The target is a universal stress protein Sll1388-like from Veneridae: MAEGNAQRKVLIAMDGSKHATGAFEWFVKNMYKDSDTVIMVYCAESGDNLIQFSQLENPSVIPTMIAEHDKEVQKVLQTIDDIAKKHKVEHTVERLHQPAGESIVKAARDHKADIIVCGTRGLGVIRRTIMGSVSDYIVHHSHVPVLVCKLEDVTSE

The starting design is a 90-residue minibinder: MIIVLLDGEELTPVLQSDDPDKPFVFWSAERVKALALIEDGYLEIFVASTKPFRVRDEDGNVLERIDDADPNQAGFFFESPDVTISIELL

Computed backbone of the complex, before any changes:
């Protein structure tokens, strides 16, 4: 069978932020081809909601904290799926586990992706140095080309 | 099966859930709290303490932390839900 002769496999790192959505939309508008297979990955945070467990005197609230974290993860996964469907992109959505940079690079290798697409973080941006720690790791450790999309360069208002 | 030792002594879970969708185990001792979450065959263990600490695997290797924002707490990632870790207060 000649199945699997896709032109290109594109792995897109999503973090649920508008920066990641912007990177996806930019890629779809400017580089996406109908023959592409898109693998959208989300590496959930280690649980900012769970960091507070060390301050709990009553552990009976832990199940609620875990359930709220799970709901947030599922909401992000659904949002990612909806975004891709809205743009009519053939895709899969995969939840990854921490550490984010290593897991994204591993997923790209496991799926035999041809390119990794990721956004940048605008946190405390000082001029042109706006790369977050995850995207920085991906750039330095990826075995394939990495496209880093800056939101500031995406269609200004 | 998750085994957690604190300075060589095995801790008994204080609370746990067998919910197949989101199992968890929680340990609490005088200076240490630990929470294990199992999802999709992956295991994440969060450890917090009033003192700096080190965590070792069953073979004695010091484990790398997932996040180092606070020296008194750390997360550890495992690709198997069947682990033994040793917490050492410093």
């Amino acid at each position: 069978m000649a199945e699997g002769n896709a032109q290109r496999k594109v792995l897109i790192a999503m973090d649920g932020s508008k920066h990641a959505t912007g990177a996806f939309e930019w890629f779809v508008k400017n580089m996406y081809k109908d023959s592409d297979t898109v693998i959208m990955v989300y590496c959930a945070e280690s649980g900012d909601n769970l960091i507070q467990f060390s301050q709990l005197e009553n552990p009976s609230v832990i199940p609620t904290m875990i359930a709220e974290h799970d709901k947030e993860v599922q909401k992000v996964l659904q949002t990612i799926d909806d975004i891709a469907k809205k743009h009519k992109v053939e895709h899969t959505v995969e939840r990854l586990h921490q550490p984010a940079g290593e897991s994204i690079v591993k997923a790209a290798r496991d799926h035999k992706a041809d390119i990794i697409v990721c956004g940048t973080r605008g946190l405390g941006v000082i001029r042109r140095t706006i790369m977050g720690s995850v995207s920085d790791y991906i750039v330095h450790h990826s075995h394939v080309p990495v496209l880093v999309c800056k939101l500031e360069d995406v269609t200004s208002e | 099966m998750i085994i957690v030792l604190l300075d060589g002594e095995e801790l008994t879970p204080v609370l746990q859930s067998d919910d197949p969708d989101k199992p968890f185990v929680f340990w609490s001792a005088e200076r240490v709290k630990a929470l294990a979450l199992i999802e999709d065959g992956y295991l994440e263990i969060f450890v917090a303490s009033t003192k700096p600490f080190r965590v070792r695997d069953e073979d004695g290797n010091v484990l790398e932390r997932i996040d180092d924002a606070d020296p008194n707490q750390a997360g550890f990632f495992f690709e198997s839900p069947d682990v033994t870790i040793s917490i050492e207060l410093l």

The target site has a largely hydrophobic helical surface, including L50, F53, P59, I62, P63 and I66, beside a more polar region around the H97–P99 loop. The binder faces both with its strands. All structures and outcomes here are computed predictions, with no measurement behind them. Each round edits the working design, the best so far. Edited residues are the binder's, and the residues they touch are the target's.

What happens when F24V and F26L shrink two strand rings, the first touching I62, P63 and I66, the second F53, P59 and I62? The variant is predicted to bind far worse, and no reliable complex emerges. Lost hydrophobic coverage is the likely cause, though neither edit is isolated.

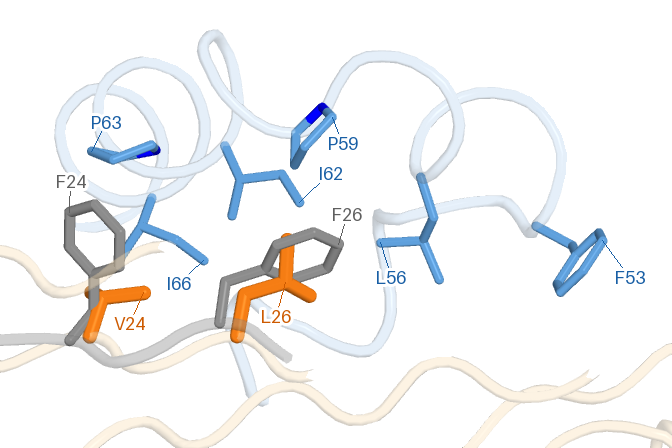
F24V and F26L (old side chains gray, new orange) near target F53, P59, I62, P63 and I66 (blue). Throughout, dashed lines are the polar contacts of just the one model drawn; a bond that most other predictions lack is treated as absent in the text.

What does Q73V do on a strand where glutamine only grazes I51 and S54? It comes out ahead in the prediction and enters the working design. Valine rests against I51, and probably suits both that nonpolar neighbour and the strand, a shape that beta-branched residues favor.

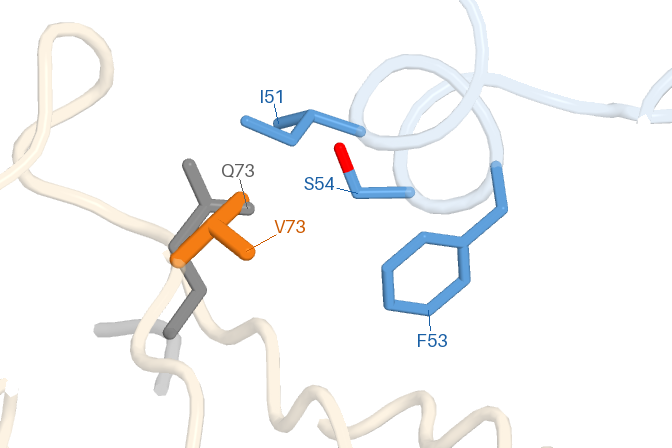
Q73V with target I51, F53 and S54.

How do the strand edits A34F and F77L fare, when alanine brushes F53 and phenylalanine lies against Q98 and P99? The pair underperforms in silico. F34 still hardly reaches F53, while L77 touches H97 instead, suggesting that loop coverage is given up for little return.

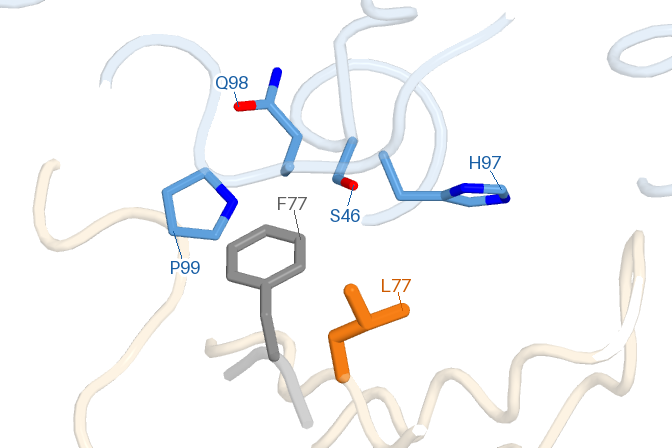
F77L with target S46, H97, Q98 and P99.

What if F24Q replaces the ring on I62, P63 and I66, while V73Q reverts the valine on I51? The predicted effect is strongly negative, with no dependable placement. The starting design tolerates Q73, which points to F24Q: a polar amide probably suits this greasy patch poorly.

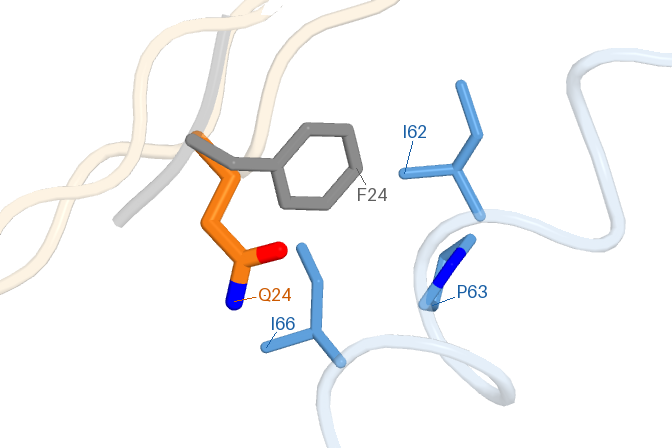
F24Q overlaid on the earlier pose, with target I62, P63 and I66.

The binder's K33 reaches from a strand across F53 and S54 and hydrogen-bonds to the backbone of S54 and L56, so what follows from K33F? The result is a much poorer predicted binder whose position is uncertain. Phenylalanine's side chain cannot donate those hydrogen bonds, which may be why.

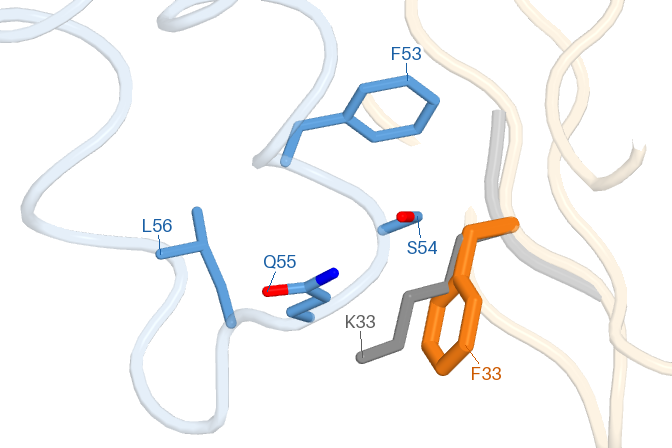
K33F overlaid on the earlier pose, with target F53, S54, Q55 and L56.

How does F24I compare with the ring that covers I62, P63 and I66? It comes out behind in the prediction. Isoleucine keeps P63 and I66 but loses I62, so reach seems to matter as well as hydrophobicity.

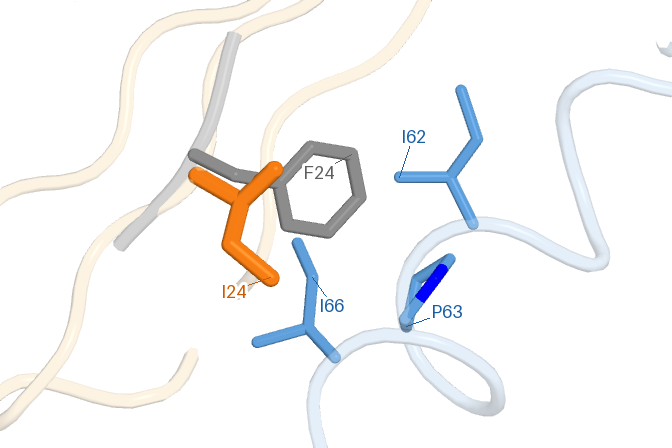
F24I with target I62, P63 and I66.

What if K33F, at the lysine bonded to S54 and L56, comes with L35M, at a leucine on the same strand touching F53? This variant underperforms badly in silico and has no trustworthy placement. K33F alone behaves likewise, so methionine offers no rescue and its own effect stays unknown.

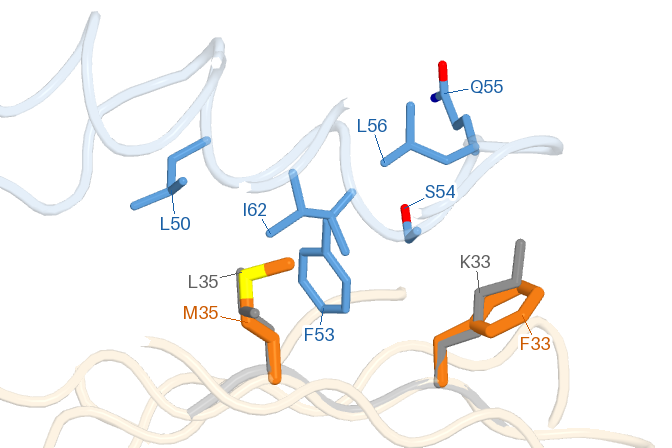
K33F and L35M overlaid on the earlier pose, with target F53, S54, L56 and I62.

What comes of K22M, at a loop lysine salt-bridged to D70, together with F26R, at the ring on F53, P59 and I62? Predicted binding is far worse, and the complex is unresolved. Removing a charge pair and putting a charge on a hydrophobic patch could each contribute.

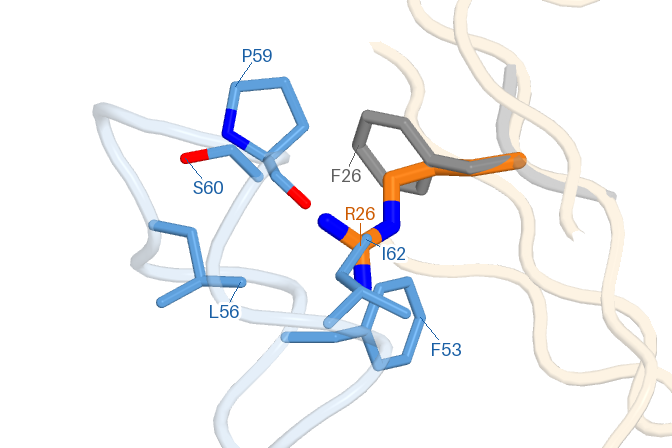
F26R overlaid on the earlier pose, with target F53, P59 and I62.

Does K33Q serve where lysine touches F53 and bonds to the backbone of S54 and L56? It falls far behind in the prediction, without a reliable binding arrangement. Glutamine can donate hydrogen bonds too, so lysine's extra length or positive charge probably matters.

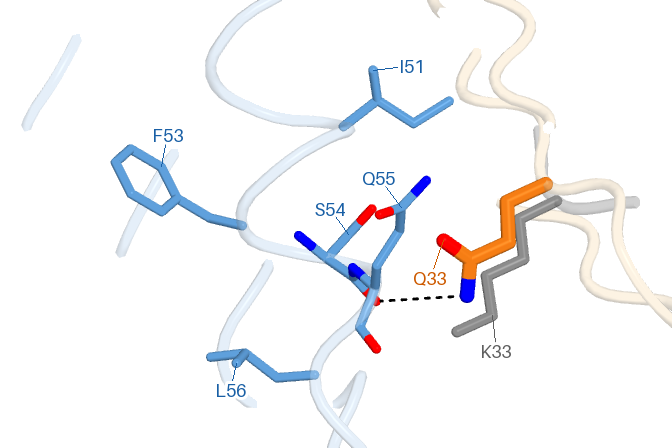
K33Q with target F53, S54, Q55 and L56.

What do L37Q and E44F do on neighbouring strands, where leucine meets L50 and I66 and glutamate skims S46? Their predicted effect is negative. Q37 retains only I66, and F44 finds H97. The new ring contact apparently fails to offset the packing lost here and elsewhere.

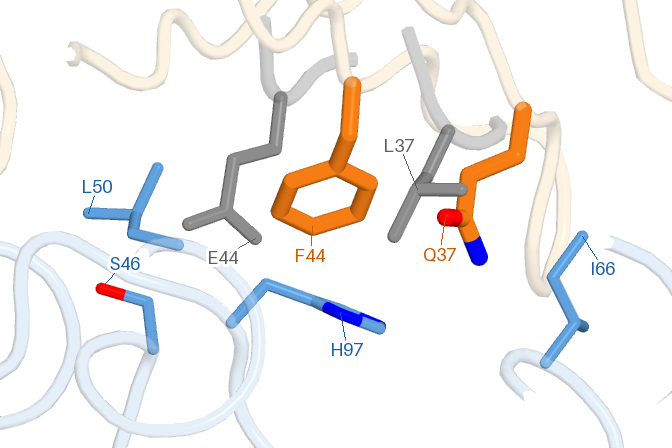
L37Q and E44F with target S46, L50, I66 and H97.

How about E39H, at a strand glutamate paired with R95 but close to the like-charged D70, plus E79M, at a loop residue with no lasting contact? The pair outperforms in silico, and both edits join the working design. H39 leans on H97, and M79 lies against P99, E102 and K106. Relief of repulsion, added packing or both may explain the gain.

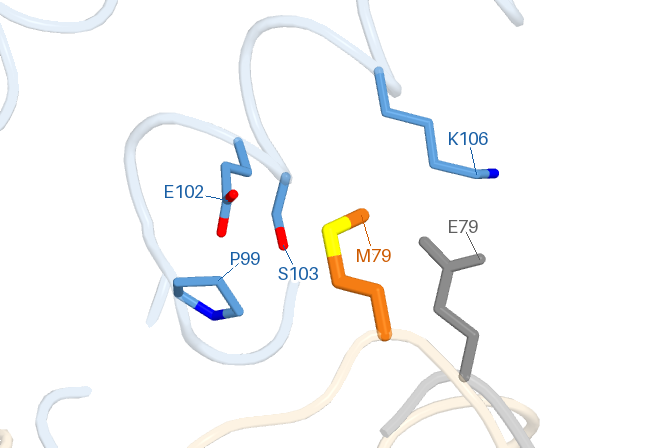
E79M with target P99, E102, S103 and K106.

What does Y42Q change, on a strand where tyrosine rests on H97? Predicted binding is about the same, so the working design keeps tyrosine. Glutamine hydrogen-bonds to S103 and to the backbone of H97 and Q98, perhaps an even trade for the ring's packing.

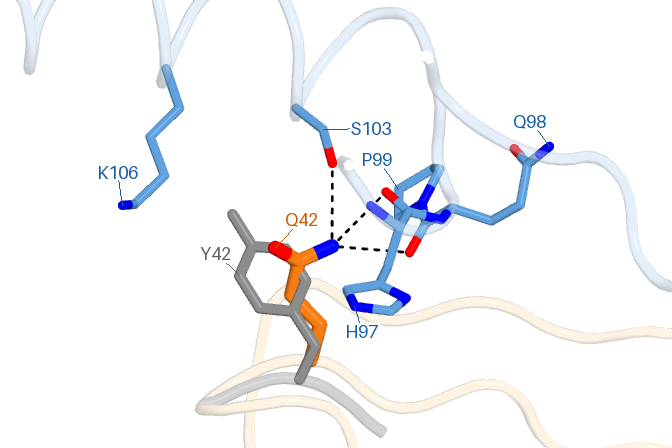
Y42Q with target H97, Q98, P99 and S103.

With the binder's K33 now bonded to the backbone of F53, S54 and L56, how does K33P fare? It is predicted to bind far worse and cannot be placed with confidence. Proline cannot supply those bonds and may also distort the strand.

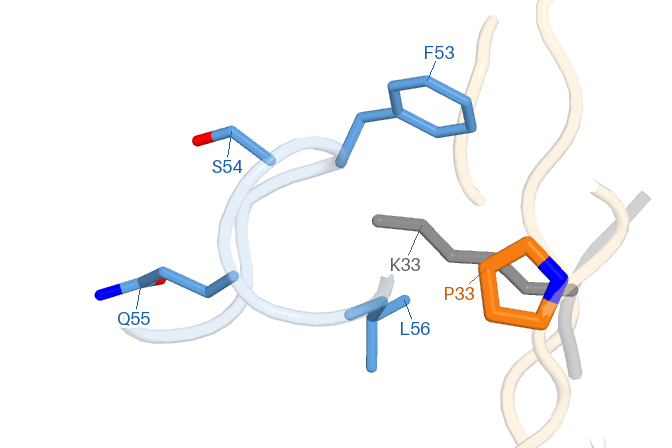
K33P with target F53, S54, Q55 and L56.

What if F46T replaces a strand ring spanning S46, N49, L50 and F53, while M79H replaces the methionine on P99, E102 and K106? This round yields a much poorer predicted binder. T46 keeps only F53, H79 makes no lasting contact, and the binder shifts. Both losses plausibly loosen the fit.

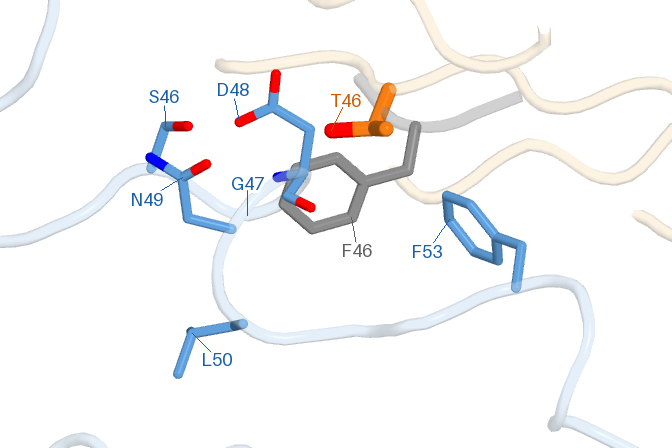
F46T with target S46, N49, L50 and F53.

How do H39Y and Y42Q act together, when both outgoing rings touch H97? The predicted effect is positive, and the working design takes both. Y39 stays on H97, while Q42 bonds to S103 and the backbone of H97 and Q98. Since Y42Q alone is neutral, tyrosine appears to make the difference, at least beside Q42, though its unchanged partner does not explain why.

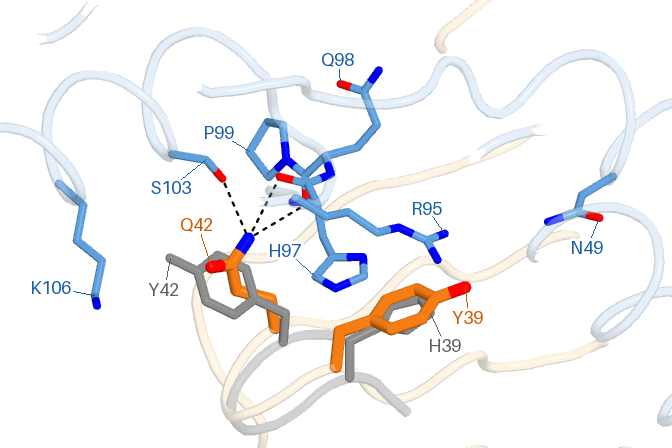
H39Y and Y42Q with target R95, H97, Q98 and S103.

What follows from L35E, at the leucine against F53 and I62, along with Y39F, at the tyrosine on H97? The variant trails far behind in the prediction, with no convincing complex. Burying a carboxylate among hydrophobic residues is a likely cost, but the missing hydroxyl may count too.

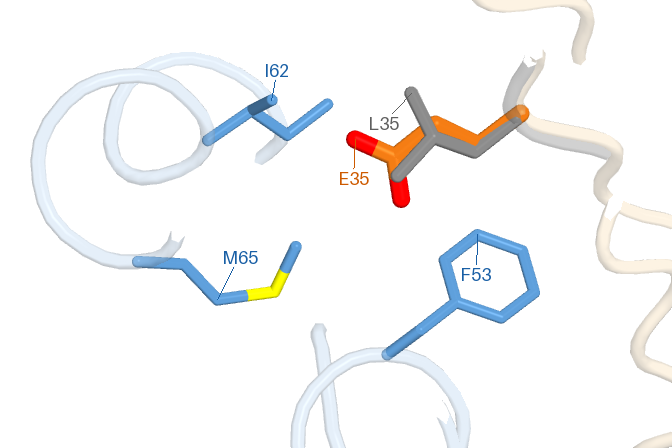
L35E overlaid on the earlier pose, with target F53, I62 and M65.

What about A34Y, where alanine just brushes F53, combined with Y39I at the H97 contact? The pair is predicted to bind far worse. Y34 scarcely meets F53 and I39 still touches H97, so the contacts leave this drop unexplained.

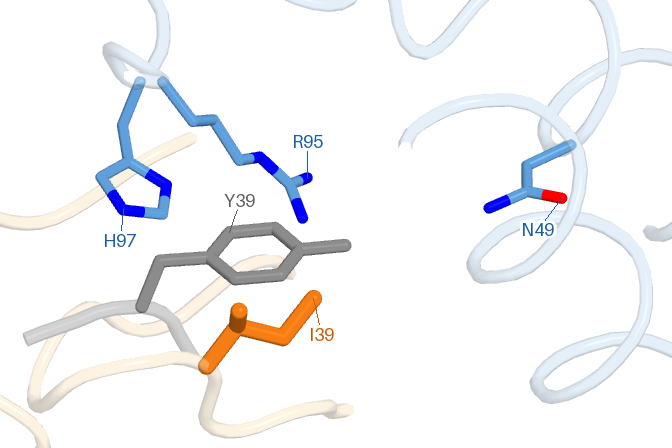
Y39I with target N49, R95 and H97.

How does F46E perform in place of the ring across S46, N49, L50 and F53? It underperforms by a wide margin in silico. Glutamate merely grazes S46, and its charge is probably a poor match for the target's L50 and F53.

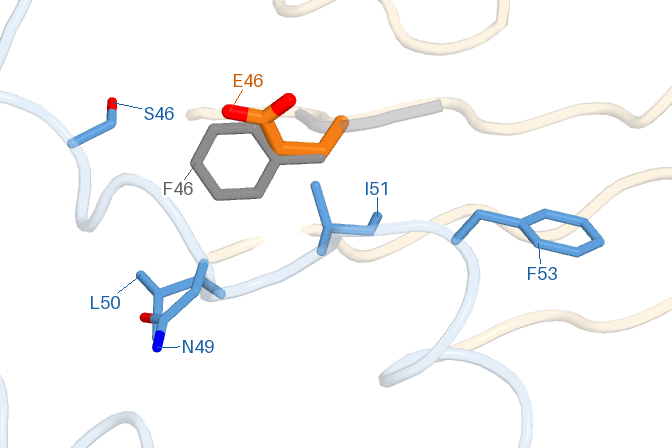
F46E with target S46, N49, L50 and F53.

The best design overall carries E39Y, Y42Q, Q73V and E79M, and is a far better predicted binder than the start: MIIVLLDGEELTPVLQSDDPDKPFVFWSAERVKALALIYDGQLEIFVASTKPFRVRDEDGNVLERIDDADPNVAGFFFMSPDVTISIELL

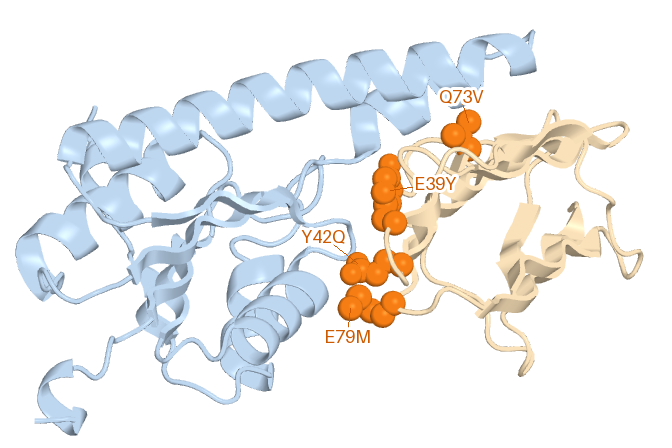
The final complex, with the target pale blue, the binder pale orange and side chains that differ from the start as orange spheres.

Against the target's helical surface, the predictions favor a broad hydrophobic face: phenylalanines at binder positions 24, 26 and 46, supported by leucines at 35 and 37 and valine at 73. They favor lysine at 33, reaching the target backbone at F53, S54 and L56, over every replacement tried. The binder's K22 adds a salt bridge to D70, though its value is never tested alone.

Around the target's H97–P99 loop, the favored binder combination is tyrosine at 39, a hydrogen-bonding glutamine at 42, phenylalanine at 77 and methionine at 79. The predictions argue against shrinking the central phenylalanines or putting polar or charged side chains into the hydrophobic face, and give no support to added bulk at binder position 34, which hardly reaches the target.